Designing a minibinder against a YgiT-type zinc finger protein

The starting design is an 82-residue minibinder with two helices, both lying against a mostly helical surface of a YgiT-type zinc finger protein from Candidatus Lokiarchaeota archaeon. Every structure and ranking here is computed, and nothing is measured at the bench.

Target: MKSVTKILKHNNQCGICNNKIDNSMNIYTSKFIPIPACEECSRKYSDEDLEIMLNMFLAYGGYFGQFPQEHFSLKKSLNNMRQIRRAGVEQAEEMNILLLHTALLHGIPPHQYFSELE

Starting design: KSLEQLEDNLGKLRQMIKRTKEVIEELKEEKKEKEEKAEKEGDEEAKKDAKLVGKAIKSQKEFLKFLEKKDKRMEKKRKAMQ

Folding the sequences together gives this model.
């Protein structure tokens, strides 16, 4: 893991979309994580989703909503990974993390991701 | 959702729980290193860094609670389907 303190201290960029934040912008500030979300992302996502995404940023890296595509299907992706696992692929943990990361990159919010798991 | 699908998805959730626990332990080690540097070298920035890492640990623990609540709910559903 890259140094967390560097991430936490250089917060002139949105933790969700990576766009630059300036002093005039209304930002979302977490109660726990001093990583900001820009005004656009704070309008787009609920506070609960923002907290989850900021924690995912710390745990997994990456930024979110970079490649919004209306045809991405989380349900289809979950089914494909199930078939790959039944075929005995060794790296299911990495594939699971990649699916989560891919869903977030395509703009699937956390509440939708976890709803599809349930 | 079929029993097999639910069991697969529980596996995915449990991998996220495992990773979040690992991240918490990594953060605890970084906090300890910053605290030791602050004490041994009188490094005021390392002291501030330790406090920032402490906040990140608290946030990751809240995220872990969220995941474990999901796990509990999904496990109850799985047992009801058996």
């Amino acid at each position: 893991m890259k140094s967390v303190t560097k991430i936490l201290k250089h917060n002139n960029q949105c933790g969700i979309c990576n766009n630059k934040i300036d002093n005039s912008m209304n930002i979302y500030t977490s109660k726990f994580i001093p990583i900001p979300a820009c005004e656009e992302c704070s309008r787009k996502y609920s506070d609960e989703d923002l907290e989850i995404m900021l924690n995912m940023f710390l745990a997994y890296g990456g930024y979110f909503g970079q490649f919004p595509q209306e045809h991405f299907s989380l349900k289809k992706s979950l089914n494909n990974m199930r078939q790959i696992r039944r075929a005995g692929v060794e790296q299911a943990e990495e594939m699971n993390i990649l699916l989560l990361h891919t869903a977030l990159l395509h703009g699937i919010p956390p509440h939708q991701y976890f709803s599809e798991l349930e | 959702k079929s029993l097999e699908q639910l069991e697969d998805n529980l596996g995915k959730l449990r991998q996220m729980i495992k990773r979040t626990k690992e991240v918490i332990e990594e953060l605890k080690e970084e906090k300890k290193e910053k605290e030791e540097k602050a004490e041994k070298e009188g490094d005021e920035e390392a002291k501030k860094d330790a406090k920032l890492v402490g906040k990140a640990i608290k946030s990751q623990k809240e995220f872990l609670k969220f995941l474990e609540k999901k796990d509990k709910r999904m496990e109850k559903k799985r047992k009801a389907m058996q």

The binder's first helix runs from the target's Arg82, Arg85 and Arg86, past its Asn96 and Ala59, to its N-terminus. The second returns across the target's Lys9, Phe32, Asn55 and Phe114 to Glu118. Each round swaps one or two binder residues in the best design so far and is judged against that design.

Round 1. The swaps are glutamate 4 to valine and leucine 52 to phenylalanine. Glu4 forms salt bridges with target Arg82 and Arg86, and Leu52 rests on target Leu8. The variant ranks lower and is dropped. Its placement is too uncertain to read contacts from. Valine cannot pair with arginine, a likely cost, though the bulkier ring may also contribute.

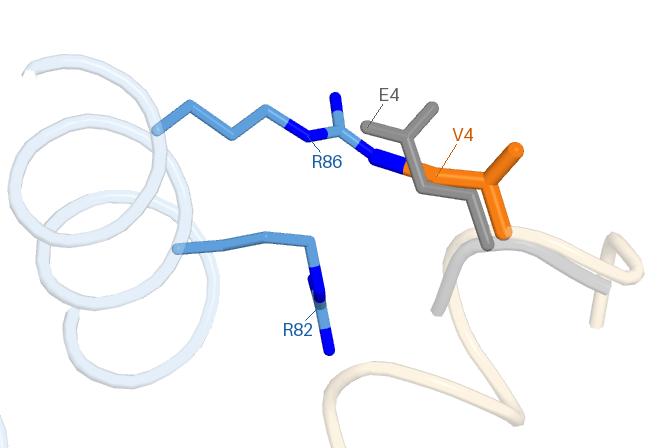
Glutamate 4 to valine near target Arg82 and Arg86, with the old side chain gray, the new one orange and target residues blue. Only one of the repeated predictions is pictured each time, with dashes for its possible hydrogen bonds; the description keeps to bonds found in a majority of the models.

Round 2. Next come arginine 19 to phenylalanine and serine 59 to asparagine. Arg19 hydrogen-bonds to the backbone of target Ala59 and touches Tyr60, while Ser59 lies against target Phe32 and Ile33 and hydrogen-bonds to Asn55. This pair ranks far lower, with no reliable binding arrangement. Phenylalanine cannot supply arginine's hydrogen bond, and asparagine may be too large for serine's place.

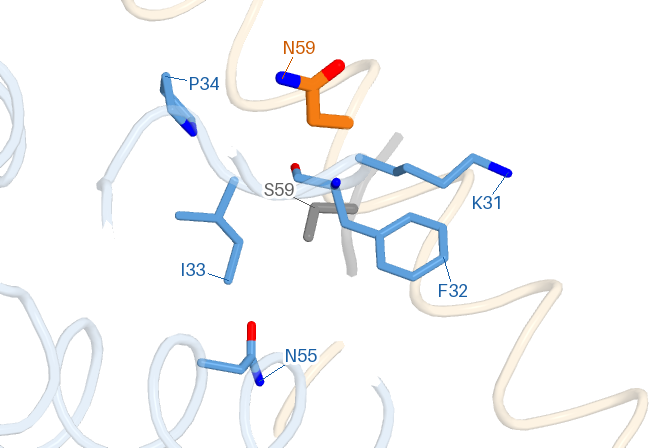
Serine 59 to asparagine, with target Phe32, Ile33 and Asn55.

Round 3. This round tries glutamine 15 to methionine and serine 59 to threonine. Gln15 touches target Glu93 and hydrogen-bonds to Asn96, and Ser59 sits by target Phe32, Ile33 and Asn55. The ranking falls far lower, and the binder's position is again uncertain. Threonine retains a hydroxyl but adds a methyl, so crowding is plausible, as is a cost from losing glutamine's amide.

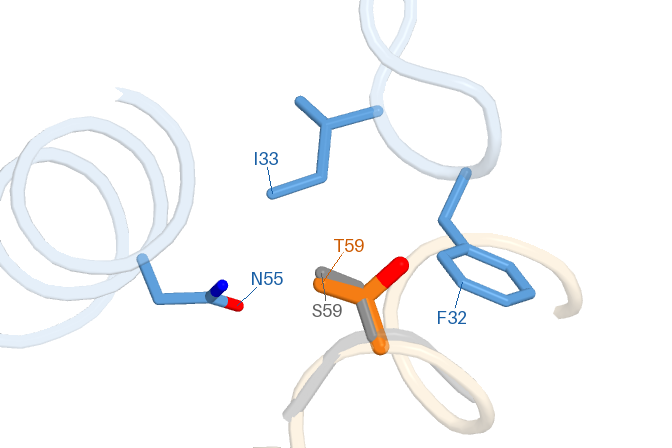
Serine 59 to threonine, laid onto the earlier design's pose, beside target Phe32, Ile33 and Asn55.

Round 4. The swaps are glutamate 45 to asparagine and phenylalanine 66 to leucine. Glu45 pairs with target Lys9, and Phe66 lies against target Ile52 and Phe114. The result ranks lower, without a dependable model of the complex. Removing either the charge or the aromatic surface could be responsible.

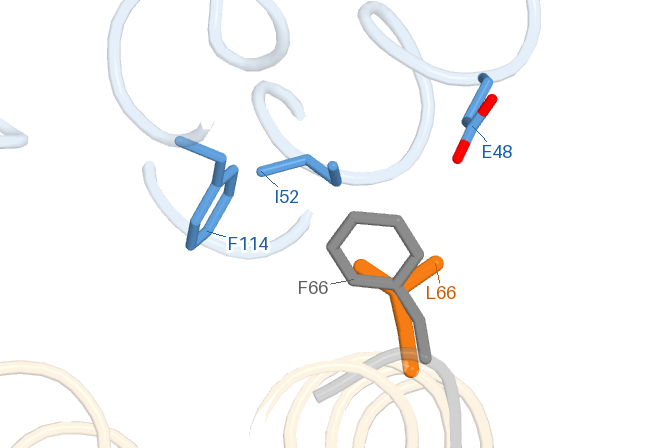
Phenylalanine 66 to leucine, with target Glu48, Ile52 and Phe114.

Round 5. A single swap, aspartate 8 to asparagine, alters a residue that touches target Arg82 and forms a salt bridge with Arg85. It ranks lower, and no trustworthy placement emerges. Asparagine has nearly the same shape without the charge, which suggests that this arginine patch favors an acid.

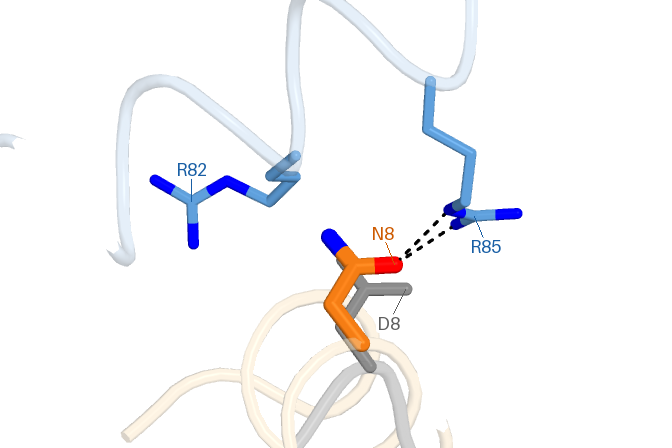
Aspartate 8 to asparagine, beside target Arg82 and Arg85.

Round 6. Here the swaps are valine 23 to isoleucine and glutamate 30 to serine. Val23 touches target Met1 and Ala59, and Glu30 hydrogen-bonds to target Ser3, Thr5 and the Val4 backbone. The variant ranks lower, so the starting design still stands. Its contacts cannot be read reliably, but isoleucine may crowd the site, or serine may fall short of glutamate's partners.

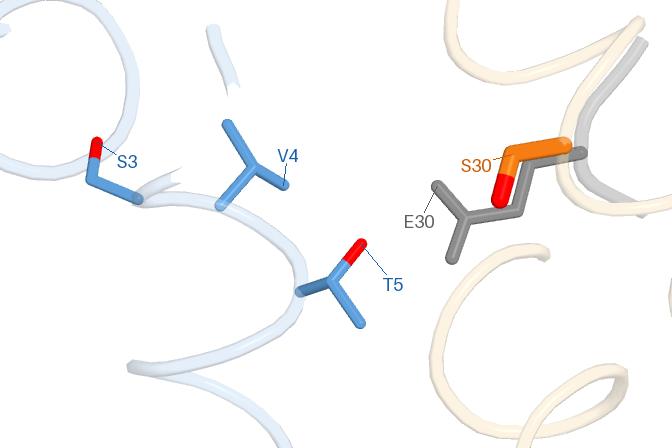
Glutamate 30 to serine, near target Ser3, Val4 and Thr5.

Round 7. Serine 59 to glycine is paired with phenylalanine 63 to leucine. Ser59 contacts target Phe32, Ile33 and Asn55, and Phe63 covers target Ile52, Asn55 and Met56. The design ranks far higher and becomes the best design so far. Gly59 only grazes target Phe32 and Asn55, Leu63 rests on target Met56, and binder Leu13 now reaches target Phe114. A few contacts disappear, including binder Glu30's hydrogen bond to target Thr5. Less bulk may let the second helix settle more comfortably, though this round cannot separate the swaps.

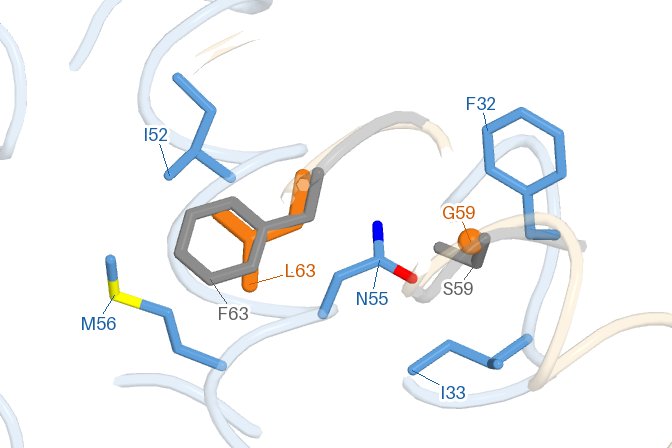
Serine 59 to glycine and phenylalanine 63 to leucine, with target Phe32, Ile33, Ile52, Asn55 and Met56.

Round 8. The swap is lysine 12 to leucine, where Lys12 touches target Leu78, Met81 and Asn96. It ranks higher and is carried forward. Leu12 fits against target Met81, Arg85 and Asn96, and its backbone hydrogen-bonds to that asparagine. Nearby, binder Asp8 gains a salt bridge to target Arg86 and binder Asn9 a hydrogen bond to target Arg82. Leucine probably suits this partly greasy site and removes a positive charge from beside the arginines.

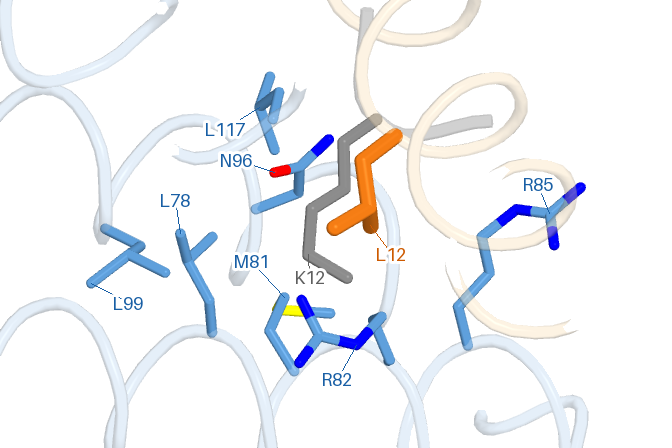
Lysine 12 to leucine, among target Leu78, Met81, Arg85 and Asn96.

Round 9. Glutamine 5 to glutamate changes a residue lying against target Arg82. The ranking holds level, and the swap is not kept. Glu5 does form a salt bridge with that arginine, but with binder Glu4 and Asp8 already nearby, another acid may add little.

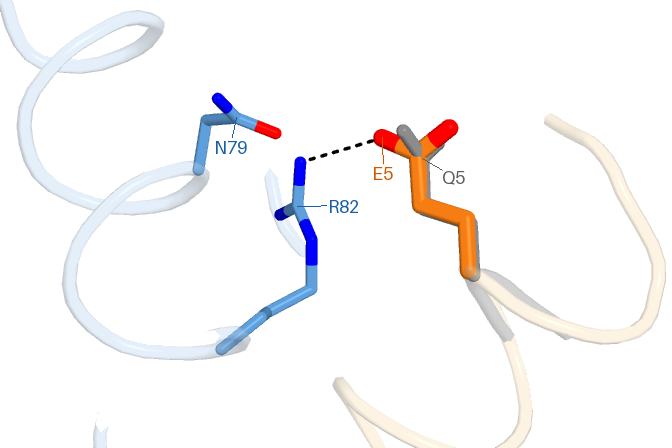
Glutamine 5 to glutamate, near target Asn79 and Arg82.

Round 10. The swaps are leucine 27 to valine and glutamate 30 to alanine. Leu27 touches target Val4, while Glu30 by now only brushes target Ser3, Val4 and Thr5. The variant ranks about the same and is set aside. Val27 still reaches target Val4, and Ala30 makes no lasting contact, so the glutamate seems dispensable at this stage.

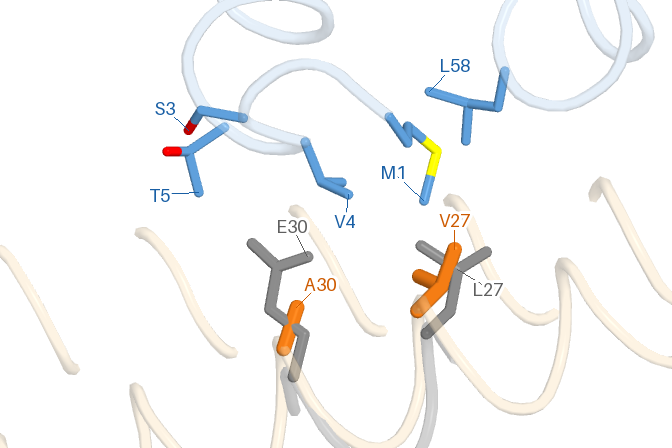
Leucine 27 to valine and glutamate 30 to alanine, by target Ser3, Val4 and Thr5.

Round 11. Lysine 1 to glutamine comes with asparagine 9 to isoleucine. Lys1 hydrogen-bonds to the backbone of target Glu116 and touches Leu117 and Glu118. Asn9 hydrogen-bonds to target Arg82 and the Leu117 backbone. Together the swaps rank far lower. Gln1 hardly reaches target Glu118, and Ile9 touches target Leu117 without hydrogen bonding. Losing these polar links around the target's C-terminus is the likely cause.

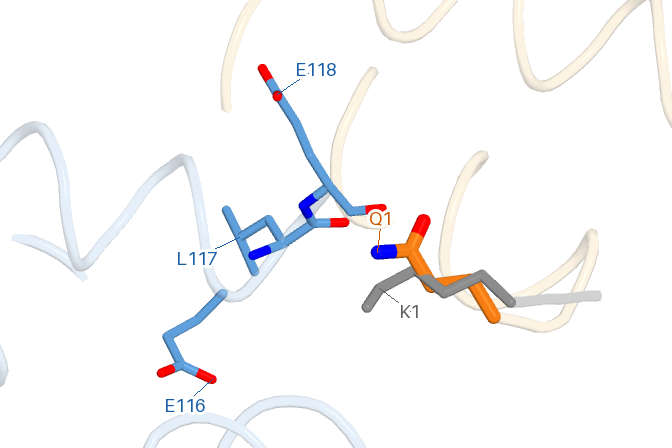
Lysine 1 to glutamine, beside target Glu116, Leu117 and Glu118.

Round 12. Glutamine 60 to asparagine shortens a side chain that hydrogen-bonds to the backbone of target Asn55. The ranking is essentially unchanged, and Gln60 stays. Asn60 makes only faint contact with target Asn55, so that bond appears to matter little, or is offset by small packing gains elsewhere.

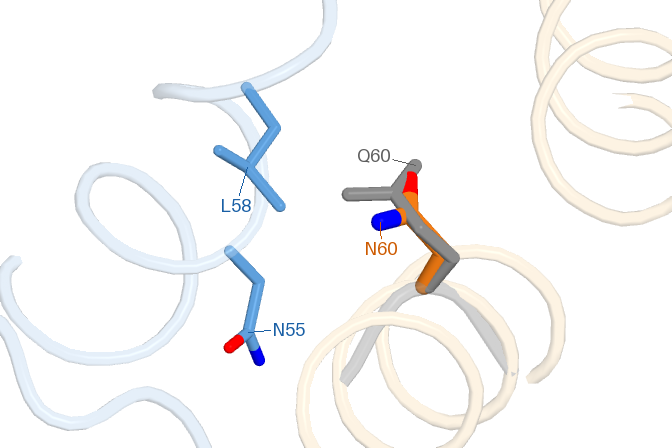
Glutamine 60 to asparagine, with target Asn55 and Leu58.

Round 13. Glutamate 26 to arginine reverses the charge of a residue that skims target Met1. The design ranks level and is not adopted. Arg26 is just as loosely engaged, as expected at the rim of an interface.

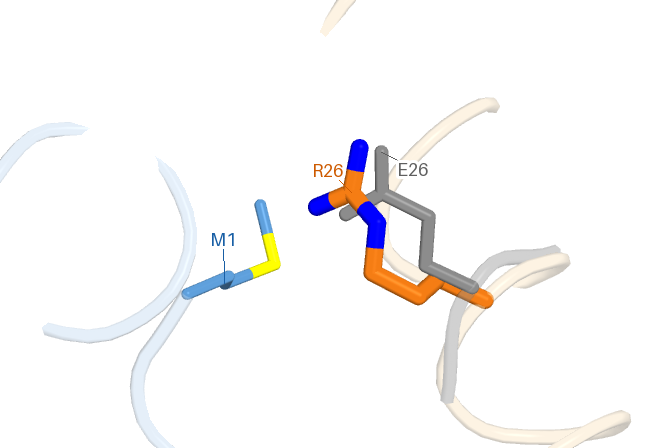
Glutamate 26 to arginine, near target Met1.

Round 14. The swaps are asparagine 9 to glycine and aspartate 49 to glutamate. Asn9 links target Arg82 and Leu117, while Asp49 touches target Thr5 and pairs with target Lys9. This variant ranks lower. Glu49 keeps the salt bridge, but Gly9 loses the hydrogen bonds, and binder Lys1 lets go of the target's Glu116 backbone. As in round 11, suspicion falls on removing Asn9, although neither round tests that alone.

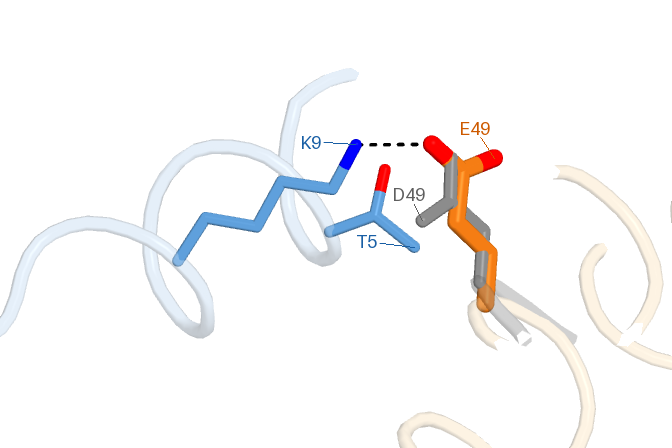
Aspartate 49 to glutamate, with target Thr5 and Lys9.

Round 15. Lysine 18 to arginine is tried with lysine 58 to tryptophan. Lys18 forms a salt bridge with target Glu93, and Lys58 lies on target Phe32. There is no real change in rank, and both lysines stay. Each new residue keeps the old partner, so the extra bulk apparently finds little more to grip.

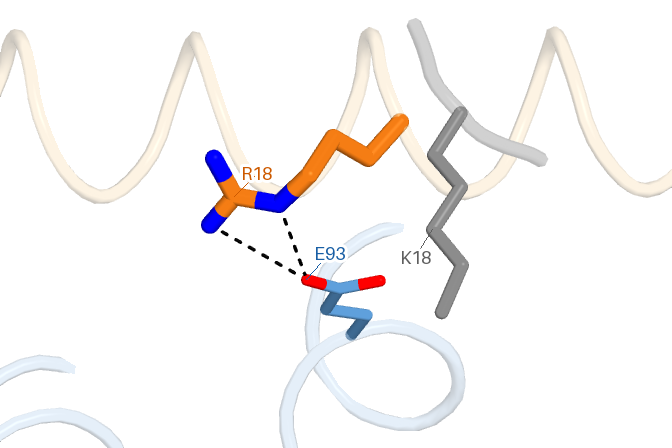
Lysine 18 to arginine, beside target Glu93.

Round 16. The swaps are aspartate 8 to glutamate and phenylalanine 66 to lysine. Asp8 touches target Arg82 and pairs with Arg86, and Phe66 sits against target Ile52 and Phe114. The pair ranks far lower. Glu8 shifts its salt bridge to target Arg85, Lys66 keeps only target Ile52, and binder Leu13 also loses target Phe114. A charge in this hydrophobic cluster is probably costly, though the longer acid may share the blame.

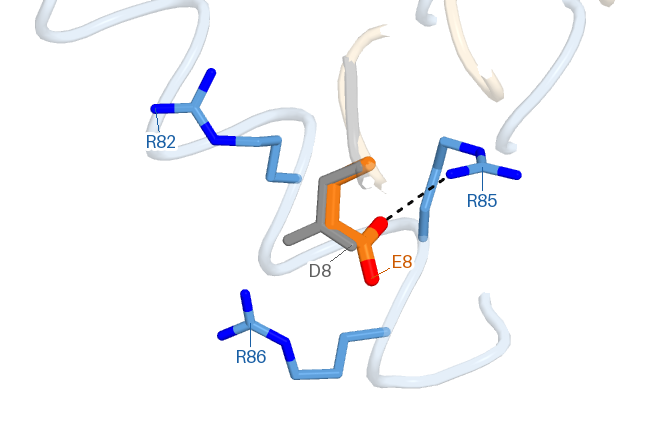
Aspartate 8 to glutamate, among target Arg82, Arg85 and Arg86.

Round 17. Leucine 63 to phenylalanine restores the original residue where Leu63 touches target Met56. It ranks about the same, so leucine remains. Phe63 leans on target Ile52 instead. Since either residue serves here, the gain in round 7 probably owes most to Gly59, which also fits the poor showing of the variants with larger residues at 59.

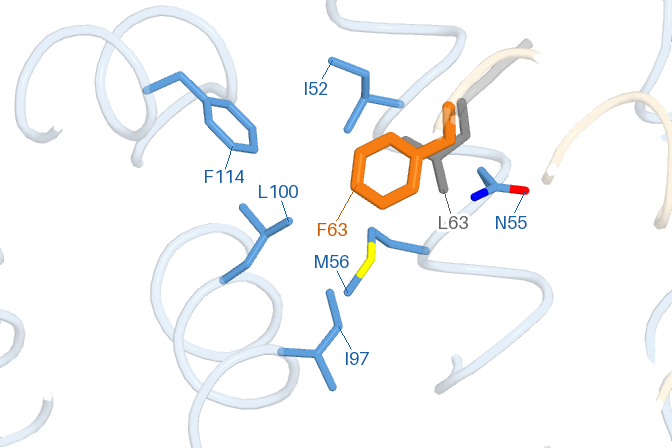
Leucine 63 to phenylalanine, with target Ile52, Asn55, Met56 and Phe114.

Round 18. The swaps are threonine 20 to valine and lysine 55 to asparagine. Thr20 has no consistent target contact, and Lys55 only brushes target Phe32 and Ile33. The variant ranks higher, making it the best design so far. Val20 just reaches target Ala59, and binder Asn55 grazes target Phe32. Binder Arg19 regains its hydrogen bond to the target's Ala59 backbone and touches Tyr60. The swapped residues' own contacts explain little, so the benefit may come from how the helices sit.

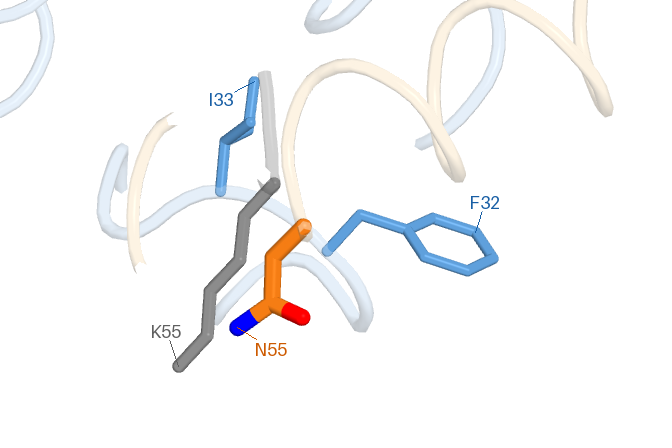
Lysine 55 to asparagine, near target Phe32 and Ile33.

Round 19. Leucine 12 to isoleucine is combined with glutamate 62 to serine. Leu12 lies against target Met81, Arg85 and Asn96, and Glu62 against target Phe32. The design ranks far lower and is discarded. Ile12 trades target Arg85 for Leu117, Ser62 still touches target Phe32, and binder Met16 loses target Ile97. These modest shifts hardly explain the drop, though isoleucine's branching near the backbone may fit poorly.

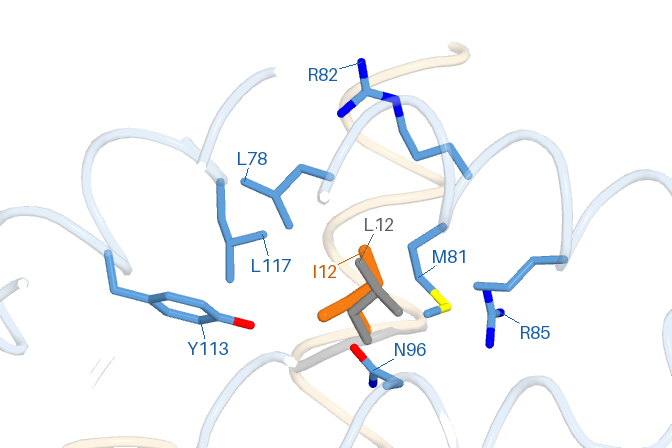
Leucine 12 to isoleucine, with target Met81, Arg85, Asn96 and Leu117.

The best design overall comes from round 18. It carries Leu12, Val20, Asn55, Gly59 and Leu63, ranks far higher than the start, and has a confidently predicted interface.

Final design: KSLEQLEDNLGLLRQMIKRVKEVIEELKEEKKEKEEKAEKEGDEEAKKDAKLVGNAIKGQKELLKFLEKKDKRMEKKRKAMQ

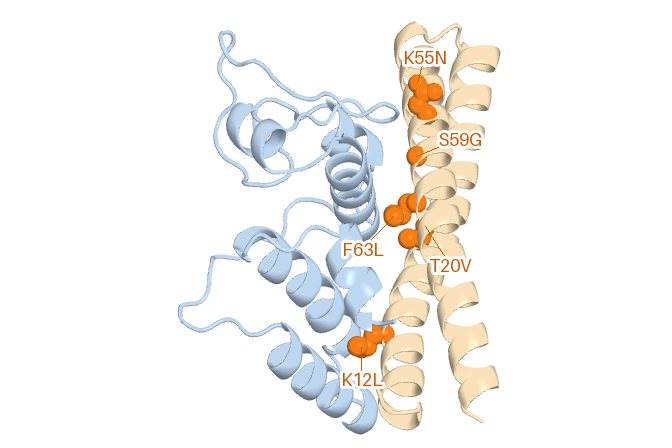
The final complex, with the target pale blue, the binder pale orange and side chains that differ from the start as orange spheres.

For this target, the predictions favor a hydrophobic center bordered by matched polar groups. In the center, binder Leu13, Met16, Phe66 and Leu67 gather around target Phe114, with leucine or phenylalanine at binder position 63. They favor leucine over lysine at 12, against target Met81, and glycine at 59, beside target Phe32 and Asn55. Val20 and Asn55 in the binder are favored as a pair.

Around the border, they favor acids at binder positions 4 and 8 facing the target's arginines, and at 45 and 49 facing its Lys9. Binder Lys1 and Asn9 hold the target's C-terminal stretch, while binder Gln15 and Arg19 hydrogen-bond to target Asn96 and the Ala59 backbone. Binder positions 5, 18, 26, 27, 30, 58 and 60 tolerate the swaps tried in the improved design, without gain.

The clearest thing to avoid is neutralizing binder Asp8. On evidence from paired swaps, the predictions also disfavor enlarging residue 59, replacing Phe66 or Leu12, and stripping the hydrogen-bonding groups from positions 1, 9, 15 and 19.